# A helical minibinder against the DNA mismatch repair protein MutS

A proline stands among glutamates in a long loop near the start of the target's chain, its ring offering a small nonpolar surface in charged surroundings. It marks one edge of the site studied here on MutS from Acidobacteriota, a DNA mismatch repair protein that may be represented by only one domain. All structures were modelled, and every verdict on binding is a prediction drawn from those models rather than a measurement.

Target sequence: MTENNENAEVNEFEPIEIEITDTIDLHAFAPQDVKALVKIYLEEAYKKGFKMVRIIHGKGIGVQREIVKKILRETTFVKSFRTADELTGGGSGATIVYFDSDS

Starting binder, 91 residues: QREKEKEEAQKRFLYYLVAKRVYERVLEKEKEKGEKPSESDIIEVAEELMKELNGDDDDDDDDGESSKEFFESMKEYVIRYYRKNLEKLLQ

Folding the sequences together gives this model.
């Protein structure tokens, strides 16, 4: 397997700034790591001004979905959330989150 | 192996978010003490943050090997992130 690395010096330990988008995919993370990721992501996405984000957690492991739902209920700036439809992307494998907007 | 590249990118994203939050907290502590933080100070903040993010003292003890691997990689990333941004801040 030949991986194309942007630099020959360091790749995984070199700190980089990463653009925060309105979609995050959790399915590669163990459930215990998902809690921390979702909490931080929601805060950063809200600060960036997104009105709506999509959290992809997968269909076959309900544990991630339940963790995400628990966090959403505890997050004060979350207005509401719902399961994504098949047409809107992900179905029961994704949750759509609406933030409280100041505007 | 597109899935593996995606997985690596997602882990790096989490590392970045945690590192950014730790950096902010370390700066707050630096203002209070007036001294530059050591690596052990940075690691202490990272550990405190992870305990807060997990929310439970007993039930969310990471007993999986992946969580321990993740936390150790995260510590190293956080220290490097802090050093890189500290140089900018202190001038």
């Amino acid at each position: 397997m030949t991986e194309n690395n942007e630099n020959a010096e360091v790749n995984e330990f070199e700190p980089i700034e990463i653009e925060i988008t309105d979609t995050i995919d959790l399915h590669a993370f163990a459930p215990q790591d998902v809690k921390a990721l979702v909490k931080i992501y929601l805060e950063e996405a809200y600060k960036k001004g997104f009105k709506m984000v999509r959290i992809i957690h997968g269909k076959g492991i309900g544990v991630q979905r339940e963790i995400v739902k628990k966090i959403l209920r505890e997050t004060t700036f979350v207005k509401s959330f719902r399961t994504a439809d098949e047409l809107t992307g992900g179905g029961s494998g994704a949750t759509i989150v609406y933030f409280d907007s100041d505007s | 192996q597109r899935e593996k590249e995606k997985e690596e990118a997602q882990k790096r994203f989490l590392y970045y978010l945690v590192a950014k939050r730790v950096y902010e907290r370390v700066l707050e502590k630096e203002k209070e003490k007036g001294e530059k933080p050591s690596e052990s100070d940075i690691i202490e903040v990272a550990e405190e943050l992870m305990k807060e993010l997990n929310g439970d003292d007993d039930d969310d003890d990471d007993d999986g090997e992946s969580s321990k691997e993740f936390f150790e990689s995260m510590k190293e990333y956080v220290i490097r992130y802090y050093r890189k941004n500290l140089e900018k801040l202190l001038q």

In the starting design, binder helix 1 lay across the target's I18, I20, F29, L37 and I40. Helix 2 met the target helix near K39, and helix 3 covered the proline, P15. Each variant was compared with its parent, the best design up to that point. Mutations always refer to the binder.

## The proline loop and the hydrophobic face

The first variant combined N54F and Y77F. Binder N54 had made a backbone hydrogen bond to target K35, and binder Y77 had rested on target P15. The pair was predicted to destabilize the complex and was dropped. The new F54 lay against target A36, while F77 shifted to target F13. These nonpolar contacts apparently did not repay the loss of the old ones.

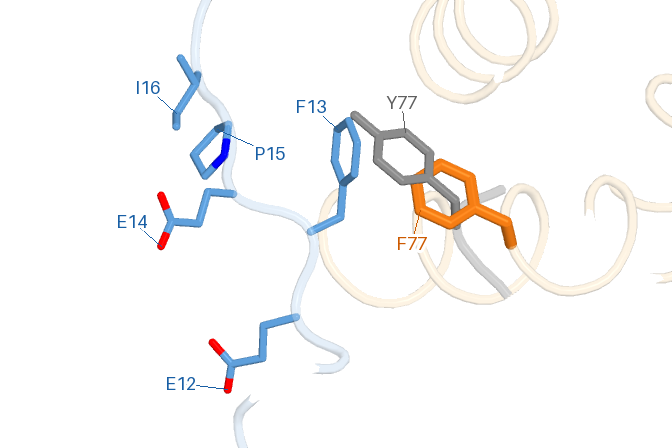
Y77F beside target F13, E14 and P15, with the old side chain in gray, the new one in orange and target residues in blue. Each close-up shows one of several predicted models, with close polar atoms joined by dashes; the discussion ignores those that don't recur across predictions.

K11E, E76I, R80L and Y81R came next. Binder R80 and Y81 had both leaned on target P15, K11 had grazed target F29, and E76 had no lasting partner. Predicted affinity decreased, and the parent stayed. L80 lost touch with the target, and R81 traded the proline for a hydrogen bond to the backbone of target I16. Uncovering the proline ring may have outweighed the new polar contacts, which included a backbone bond from binder E52 to target K39.

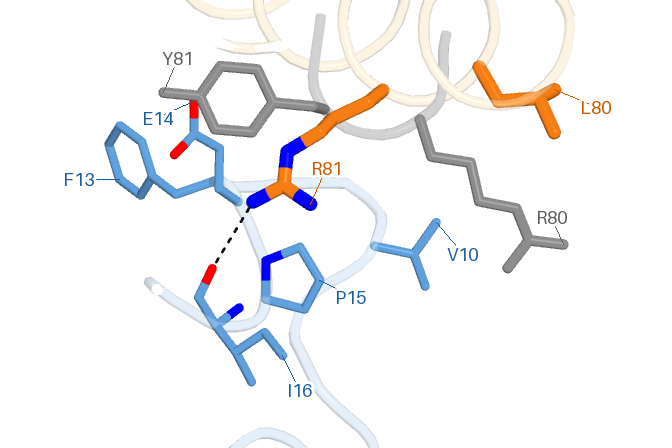
Y81R and R80L near target F13, P15 and I16.

R21G and E24L altered a charged stretch of helix 1. Binder R21 had formed salt bridges with target E43 and E44, while binder E24 paired with target K47 but sat close to target E44. A large predicted loss ruled the variant out. It could not be placed reliably on the target, so its contacts are unknown. Both charged side chains were gone, and glycine may also have loosened the helix.

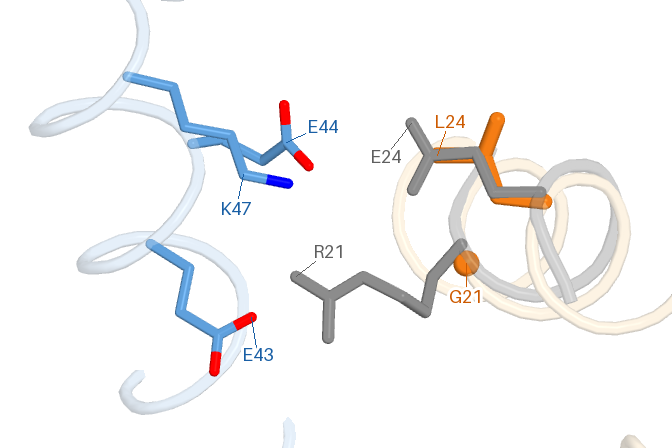
R21G and E24L opposite target E43, E44 and K47.

F13W and L14Y enlarged neighbouring hydrophobic residues. Binder F13 had nestled among target I18, I20, I24 and Y41, and binder L14 against target F29 and L37. This variant was predicted to destabilize the complex and was not kept. Its binding geometry was uncertain, but an indole and a phenol may have been too bulky or too polar for this surface.

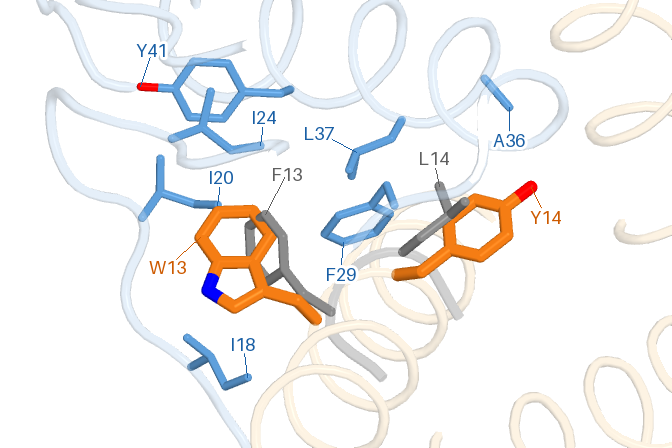
F13W and L14Y among target I18, I20, I24, F29, L37 and Y41.

K20R was paired with M50G. Binder K20 had bridged to target E44 while lying near the like-charged K47, and binder M50 had only brushed target A36. The result was a predicted loss, leaving the starting design as parent. R20 preserved the salt bridge, G50 made no lasting contact, and binder E52 gained a backbone bond to target K39. The contacts explain little here; glycine may have weakened helix 2.

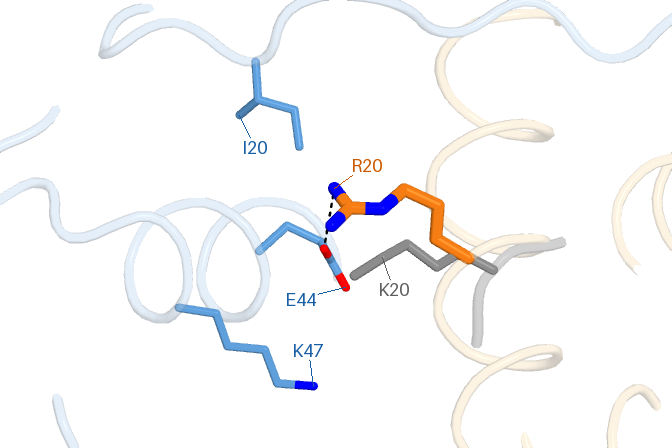
K20R with target I20, E44 and K47.

## Along helix 1 and helix 3

Q10G and V18I followed. Binder Q10 had lain against target D25 and F29, and binder V18 against target I40. Together they were predicted to stabilize the complex, and this variant became the parent. G10 only skimmed target A28 and F29, while the binder's I18 kept the contact with I40. Removing the glutamine may have relieved crowding, or the larger isoleucine may have fitted better; the two effects were not separated.

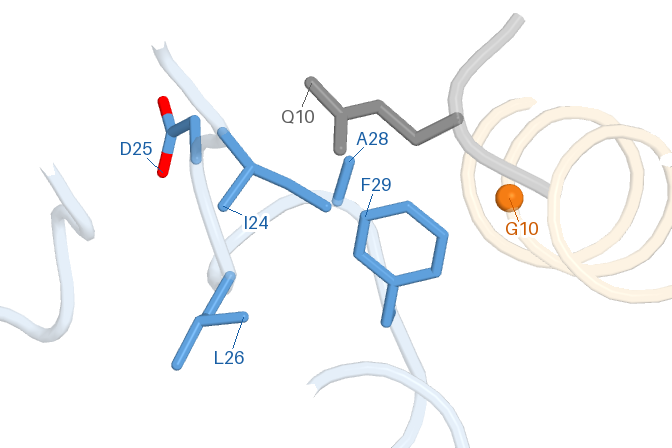
Q10G next to target D25, A28 and F29.

The next variant carried E8R, R12Q, F70E and N85Q. Binder E8 had sat near the like-charged target E12, whose backbone was hydrogen-bonded to binder R12. Binder F70 and N85 had made only glancing contact with target D33 and E17, respectively. Predicted affinity increased, and all four mutations were carried forward. Q12 settled against target F13 and I16, R8 grazed target F13, and binder K11 gained a salt bridge to target D33. Relief of the repulsion at position 8 and closer packing on the loop plausibly helped, although E70 brought another negative charge near target D33.

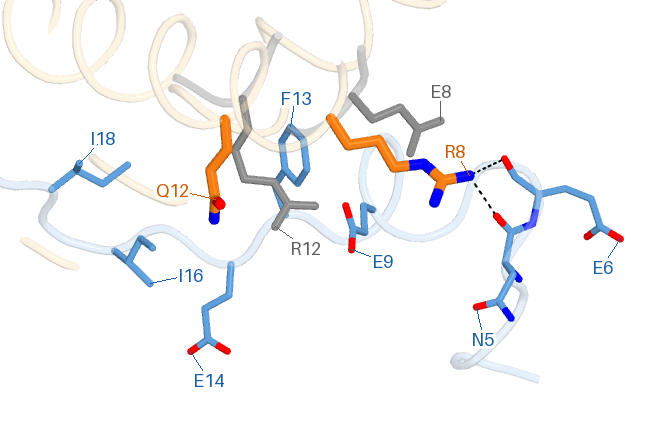
R12Q and E8R with target residues including F13, E14 and I16.

L14F, E24K, D56Y and Y77F were then tried together. Binder L14 had contacted target D33 and L37, E24 had bridged to target K47, and Y77 had covered target F13 and P15; D56 had no regular partner. Predicted affinity was essentially unchanged, so the parent was retained. F14 additionally reached target F29 and A36, and F77 added target E14, but K24 now faced target K47 with the same charge. Gains and losses may have cancelled.

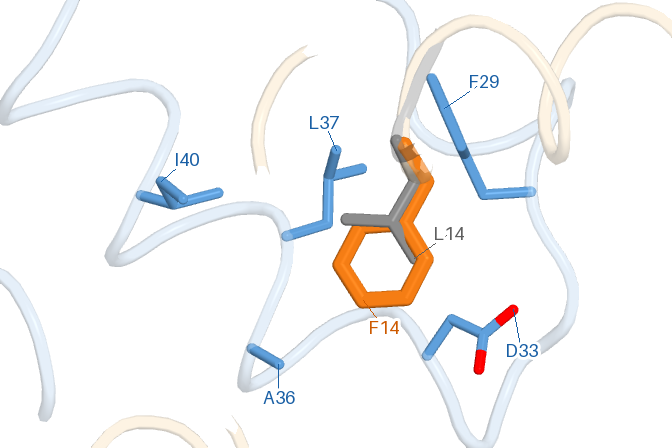
L14F amid target F29, D33, A36, L37 and I40.

E7L and S73E changed two lightly engaged positions. Binder E7 had skimmed target A28 and A30, and binder S73 had just reached target N11. The predicted gain made this variant the new parent. L7 lay against target F29, and E73 against target F13. Leucine suits an aromatic neighbour better than a carboxylate does, so added nonpolar contact is a likely contributor.

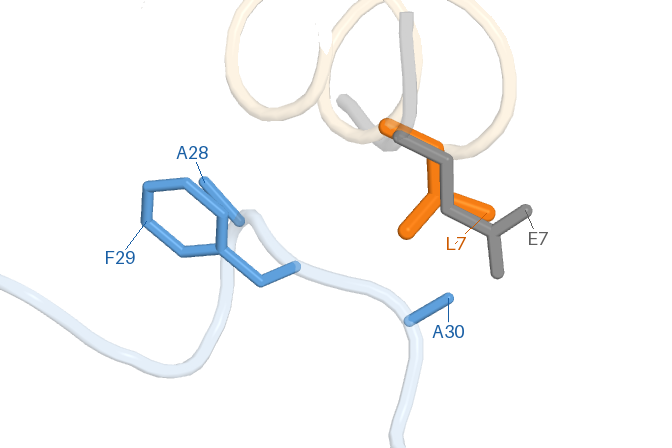
E7L beside target A28, F29 and A30.

Q1N, F71K, E72R and R80K involved only one interface residue. Binder R80 had bridged to target E12, hydrogen-bonded to the backbone of target F13 and rested on target P15. The set was predicted to stabilize the complex and was adopted. K80 retained only the proline contact, and the other three positions remained away from the target. The contacts do not account for the gain, which may have arisen from the binder's own fold or overall charge.

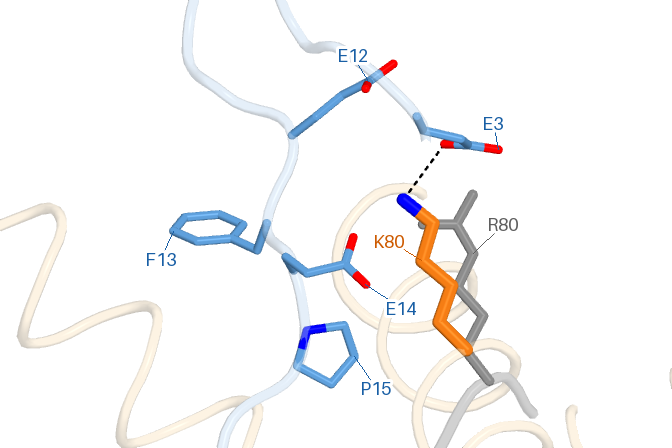
R80K near target E12, F13, E14 and P15.

## The rim of the interface

Y15L, R21Q, E52D and E70N came next. Binder Y15 had touched target F13, R21 had bridged to target E43 and E44, E52 had grazed target K39, and E70 had sat near target D33. The prediction was neutral, and the parent stayed. L15 and D52 kept the old contacts, N70 left the interface, and Q21 hydrogen-bonded to both glutamates while reaching target I40. Salt bridges from binder K11 and K84 also disappeared. A long polar side chain therefore seemed able to stand in for arginine at position 21, at least in this combination.

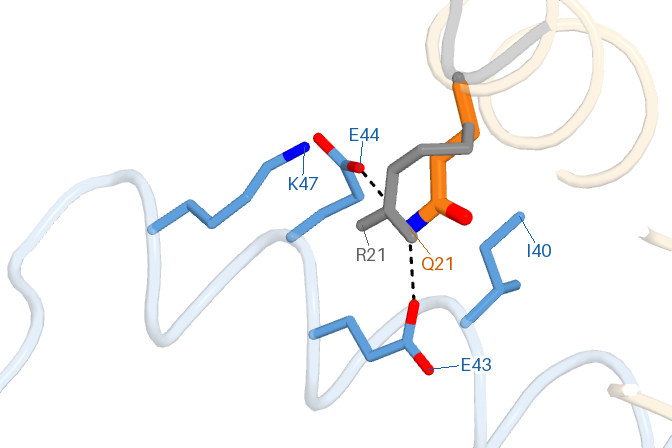
R21Q with target I40, E43, E44 and K47.

Another variant combined L7F, G10A, E73K and K84R. Binder L7 had lain on target F29, with G10 skimming target A28 and F29. Binder E73 had lightly touched target F13, and K84 had engaged target E14 and P15. Predicted affinity decreased, and the mutations were discarded. F7 moved to target A28, while A10 pressed against both A28 and F29. K73 lost contact, and R84 held the proline but not the salt bridge to E14. Crowding near target F29 or the lost charge pair could have been responsible.

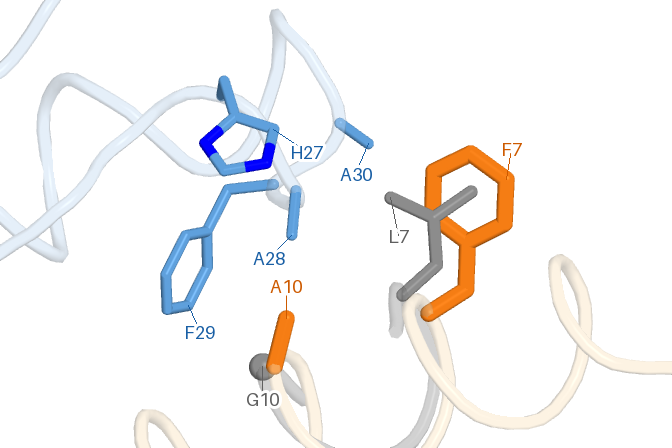
L7F and G10A against target H27, A28, F29 and A30.

## The central leucines and their neighbours

R8Q, L17F, E24K and L53E reached from the loop to the centre of the site. Binder R8 had lain on target F13, and E24 had paired with target K47. Binder L17 had fitted among target I20, I40, Y41 and E44, and L53 against target A36, K39 and I40. The variant was predicted to destabilize the complex greatly and was rejected. Q8 hydrogen-bonded to target E12, but F17 exchanged target Y41 for I18, and both K24 and E53 lost contact. Since E24K had appeared in a neutral variant, the two leucine replacements were the stronger suspects.

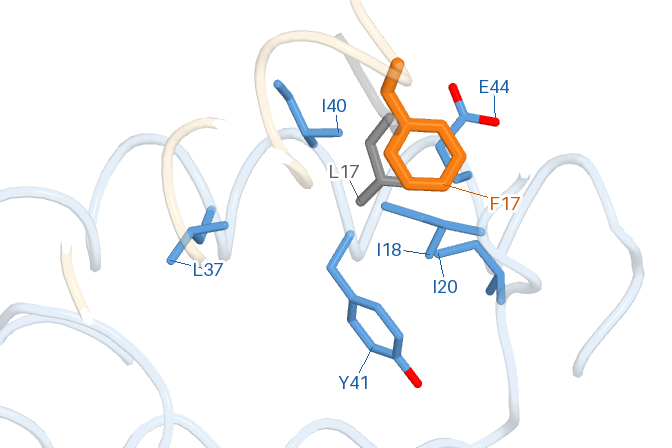
L17F among target I18, I20, L37, I40, Y41 and E44.

K11R, L17M, E52M and E69R revisited position 17. Besides the central contacts of binder L17, the parent had K11 against target F13 and bridged to target D33; E52 grazed target K39, and E69 had no partner. This predicted loss left the parent in place. R11 kept target F13 but lost the bridge, and M17 exchanged target E44 for L37. That bridge had been lost before without a net penalty, so a poorer fit of flexible methionine was a plausible cause.

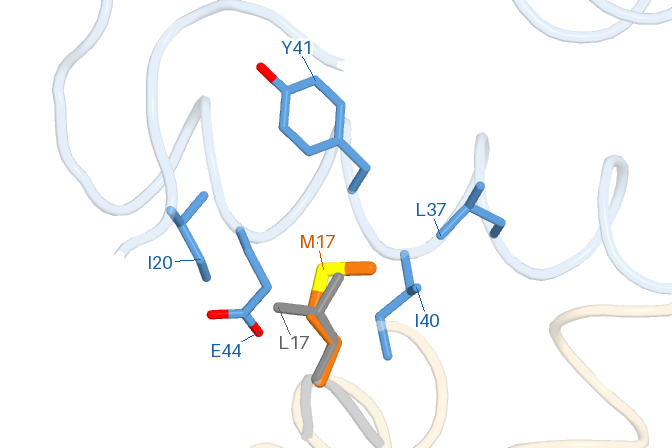
L17M with target I20, L37, I40, Y41 and E44.

E52S, L53K, Y81E and Q85K altered helices 2 and 3. Binder E52 had brushed target K39 beside the well-packed L53, Y81 had covered target P15, and Q85 had hydrogen-bonded to target E17. Predicted affinity decreased sharply, and the variant was set aside. No dependable binding arrangement emerged. Putting charges in place of two packing residues probably hurt, with K53 near target K39 and E81 beside an acidic loop.

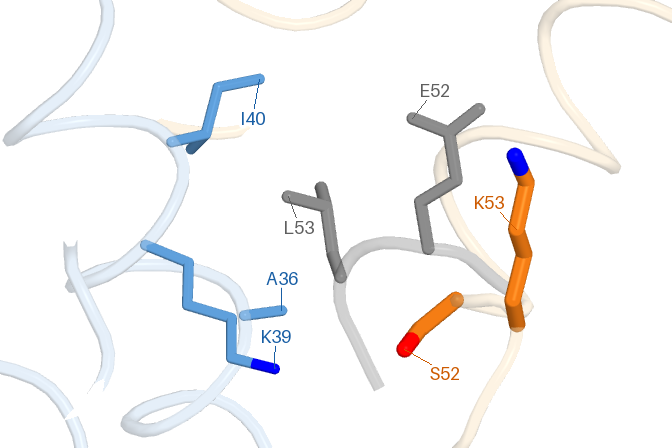
L53K and E52S near target A36, K39 and I40, with the variant superimposed on the parent's pose.

G10N and Q12R replaced the glycine that skimmed target A28 and F29, and the glutamine that lay on target F13 and I16 and bonded to the backbone of target E14. The predicted loss was large, and neither was kept. N10 hydrogen-bonded to the backbone of target H27 and touched target F29, but R12 made only fleeting contacts. Binder K6, K11 and F13 each lost a packing partner, suggesting that the larger side chains disturbed the seating of helix 1.

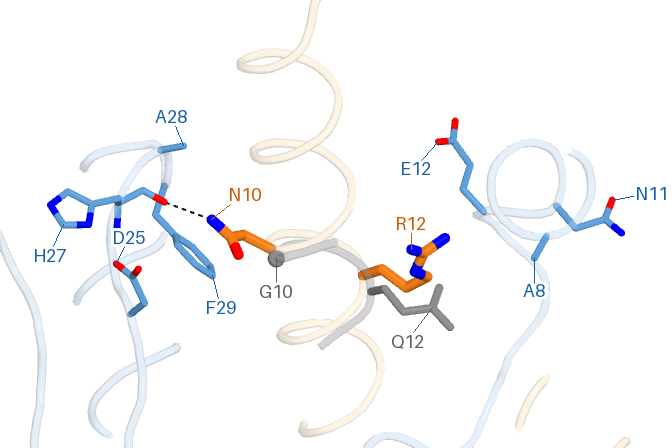
Q12R and G10N with target residues including N11, E12, H27, A28 and F29.

L14I, Y15Q, E70K and K88Q were also combined. Binder L14 had contacted target D33 and L37, Y15 had touched target F13, E70 had sat near target D33, and K88 had bridged to target E17. This variant was predicted to destabilize the complex markedly, and the parent stood. I14 added target F29, and K70 bridged to target D33 in place of binder K11. However, Q15 and Q88 lost contact, and binder K11 and Q12 left target F13. Although binder K80 now reached that ring, its partial uncovering and the lost bridge to E17 may explain the decline.

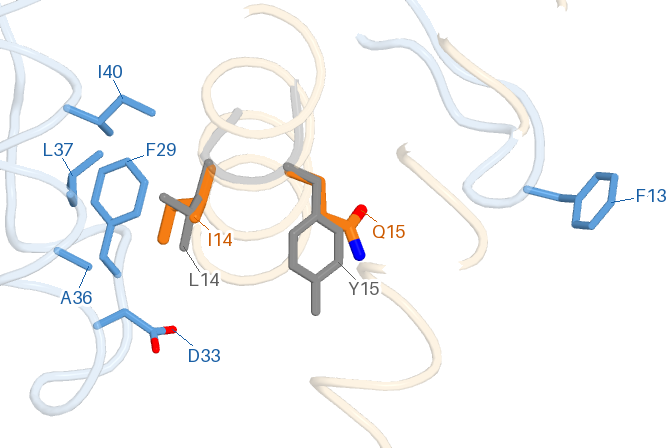
L14I and Y15Q near target F13, F29, D33 and L37.

## The assembled interface

The best design was the variant that introduced Q1N, F71K, E72R and R80K, having inherited Q10G, V18I, E8R, R12Q, F70E, N85Q, E7L and S73E. It showed a large predicted gain over the start, with a confidently modelled interface.

Final sequence: NREKEKLRAGKQFLYYLIAKRVYERVLEKEKEKGEKPSESDIIEVAEELMKELNGDDDDDDDDGESSKEEKREMKEYVIKYYRKQLEKLLQ

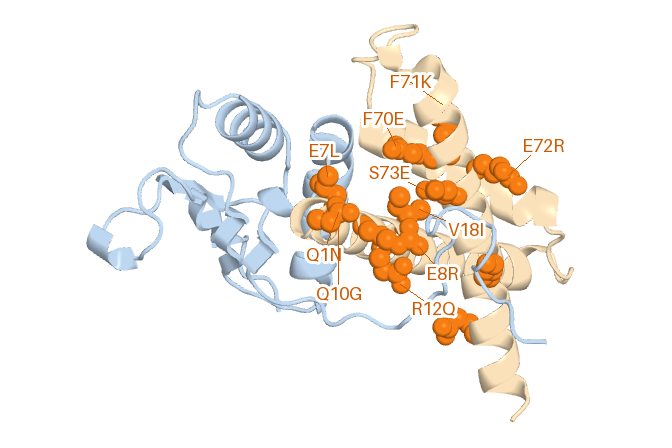
The whole final complex, with the target in pale blue, the binder in pale orange and side chains that differ from the start as orange spheres.

Because mutations came in groups, the preferences at individual positions remain inferences. The predictions favored a hydrophobic centre, with binder F13, L14, L17 and L53 covering the target surface formed by I18, I20, F29, L37 and I40. Phenylalanine was tolerated at position 14. Near target F29, they favored leucine at binder position 7 and glycine at position 10.

On the loop, the predictions favored surrounding target F13 with binder R8, K11, Q12, Y15 and Y77, and covering target P15 with binder Y77, K80, Y81 and K84. The acidic rim was matched by binder lysines, K84 at target E14, K88 at E17 and K20 at E44, and by arginine or glutamine at position 21 facing target E43 and E44.

The predictions argued against charged residues at binder positions 53 and 81, glycine at 21, replacing L17 with phenylalanine or methionine, enlarging F13 or G10, and restoring arginine at 12. They also argued against gaining a new hydrogen bond or salt bridge at the expense of established packing.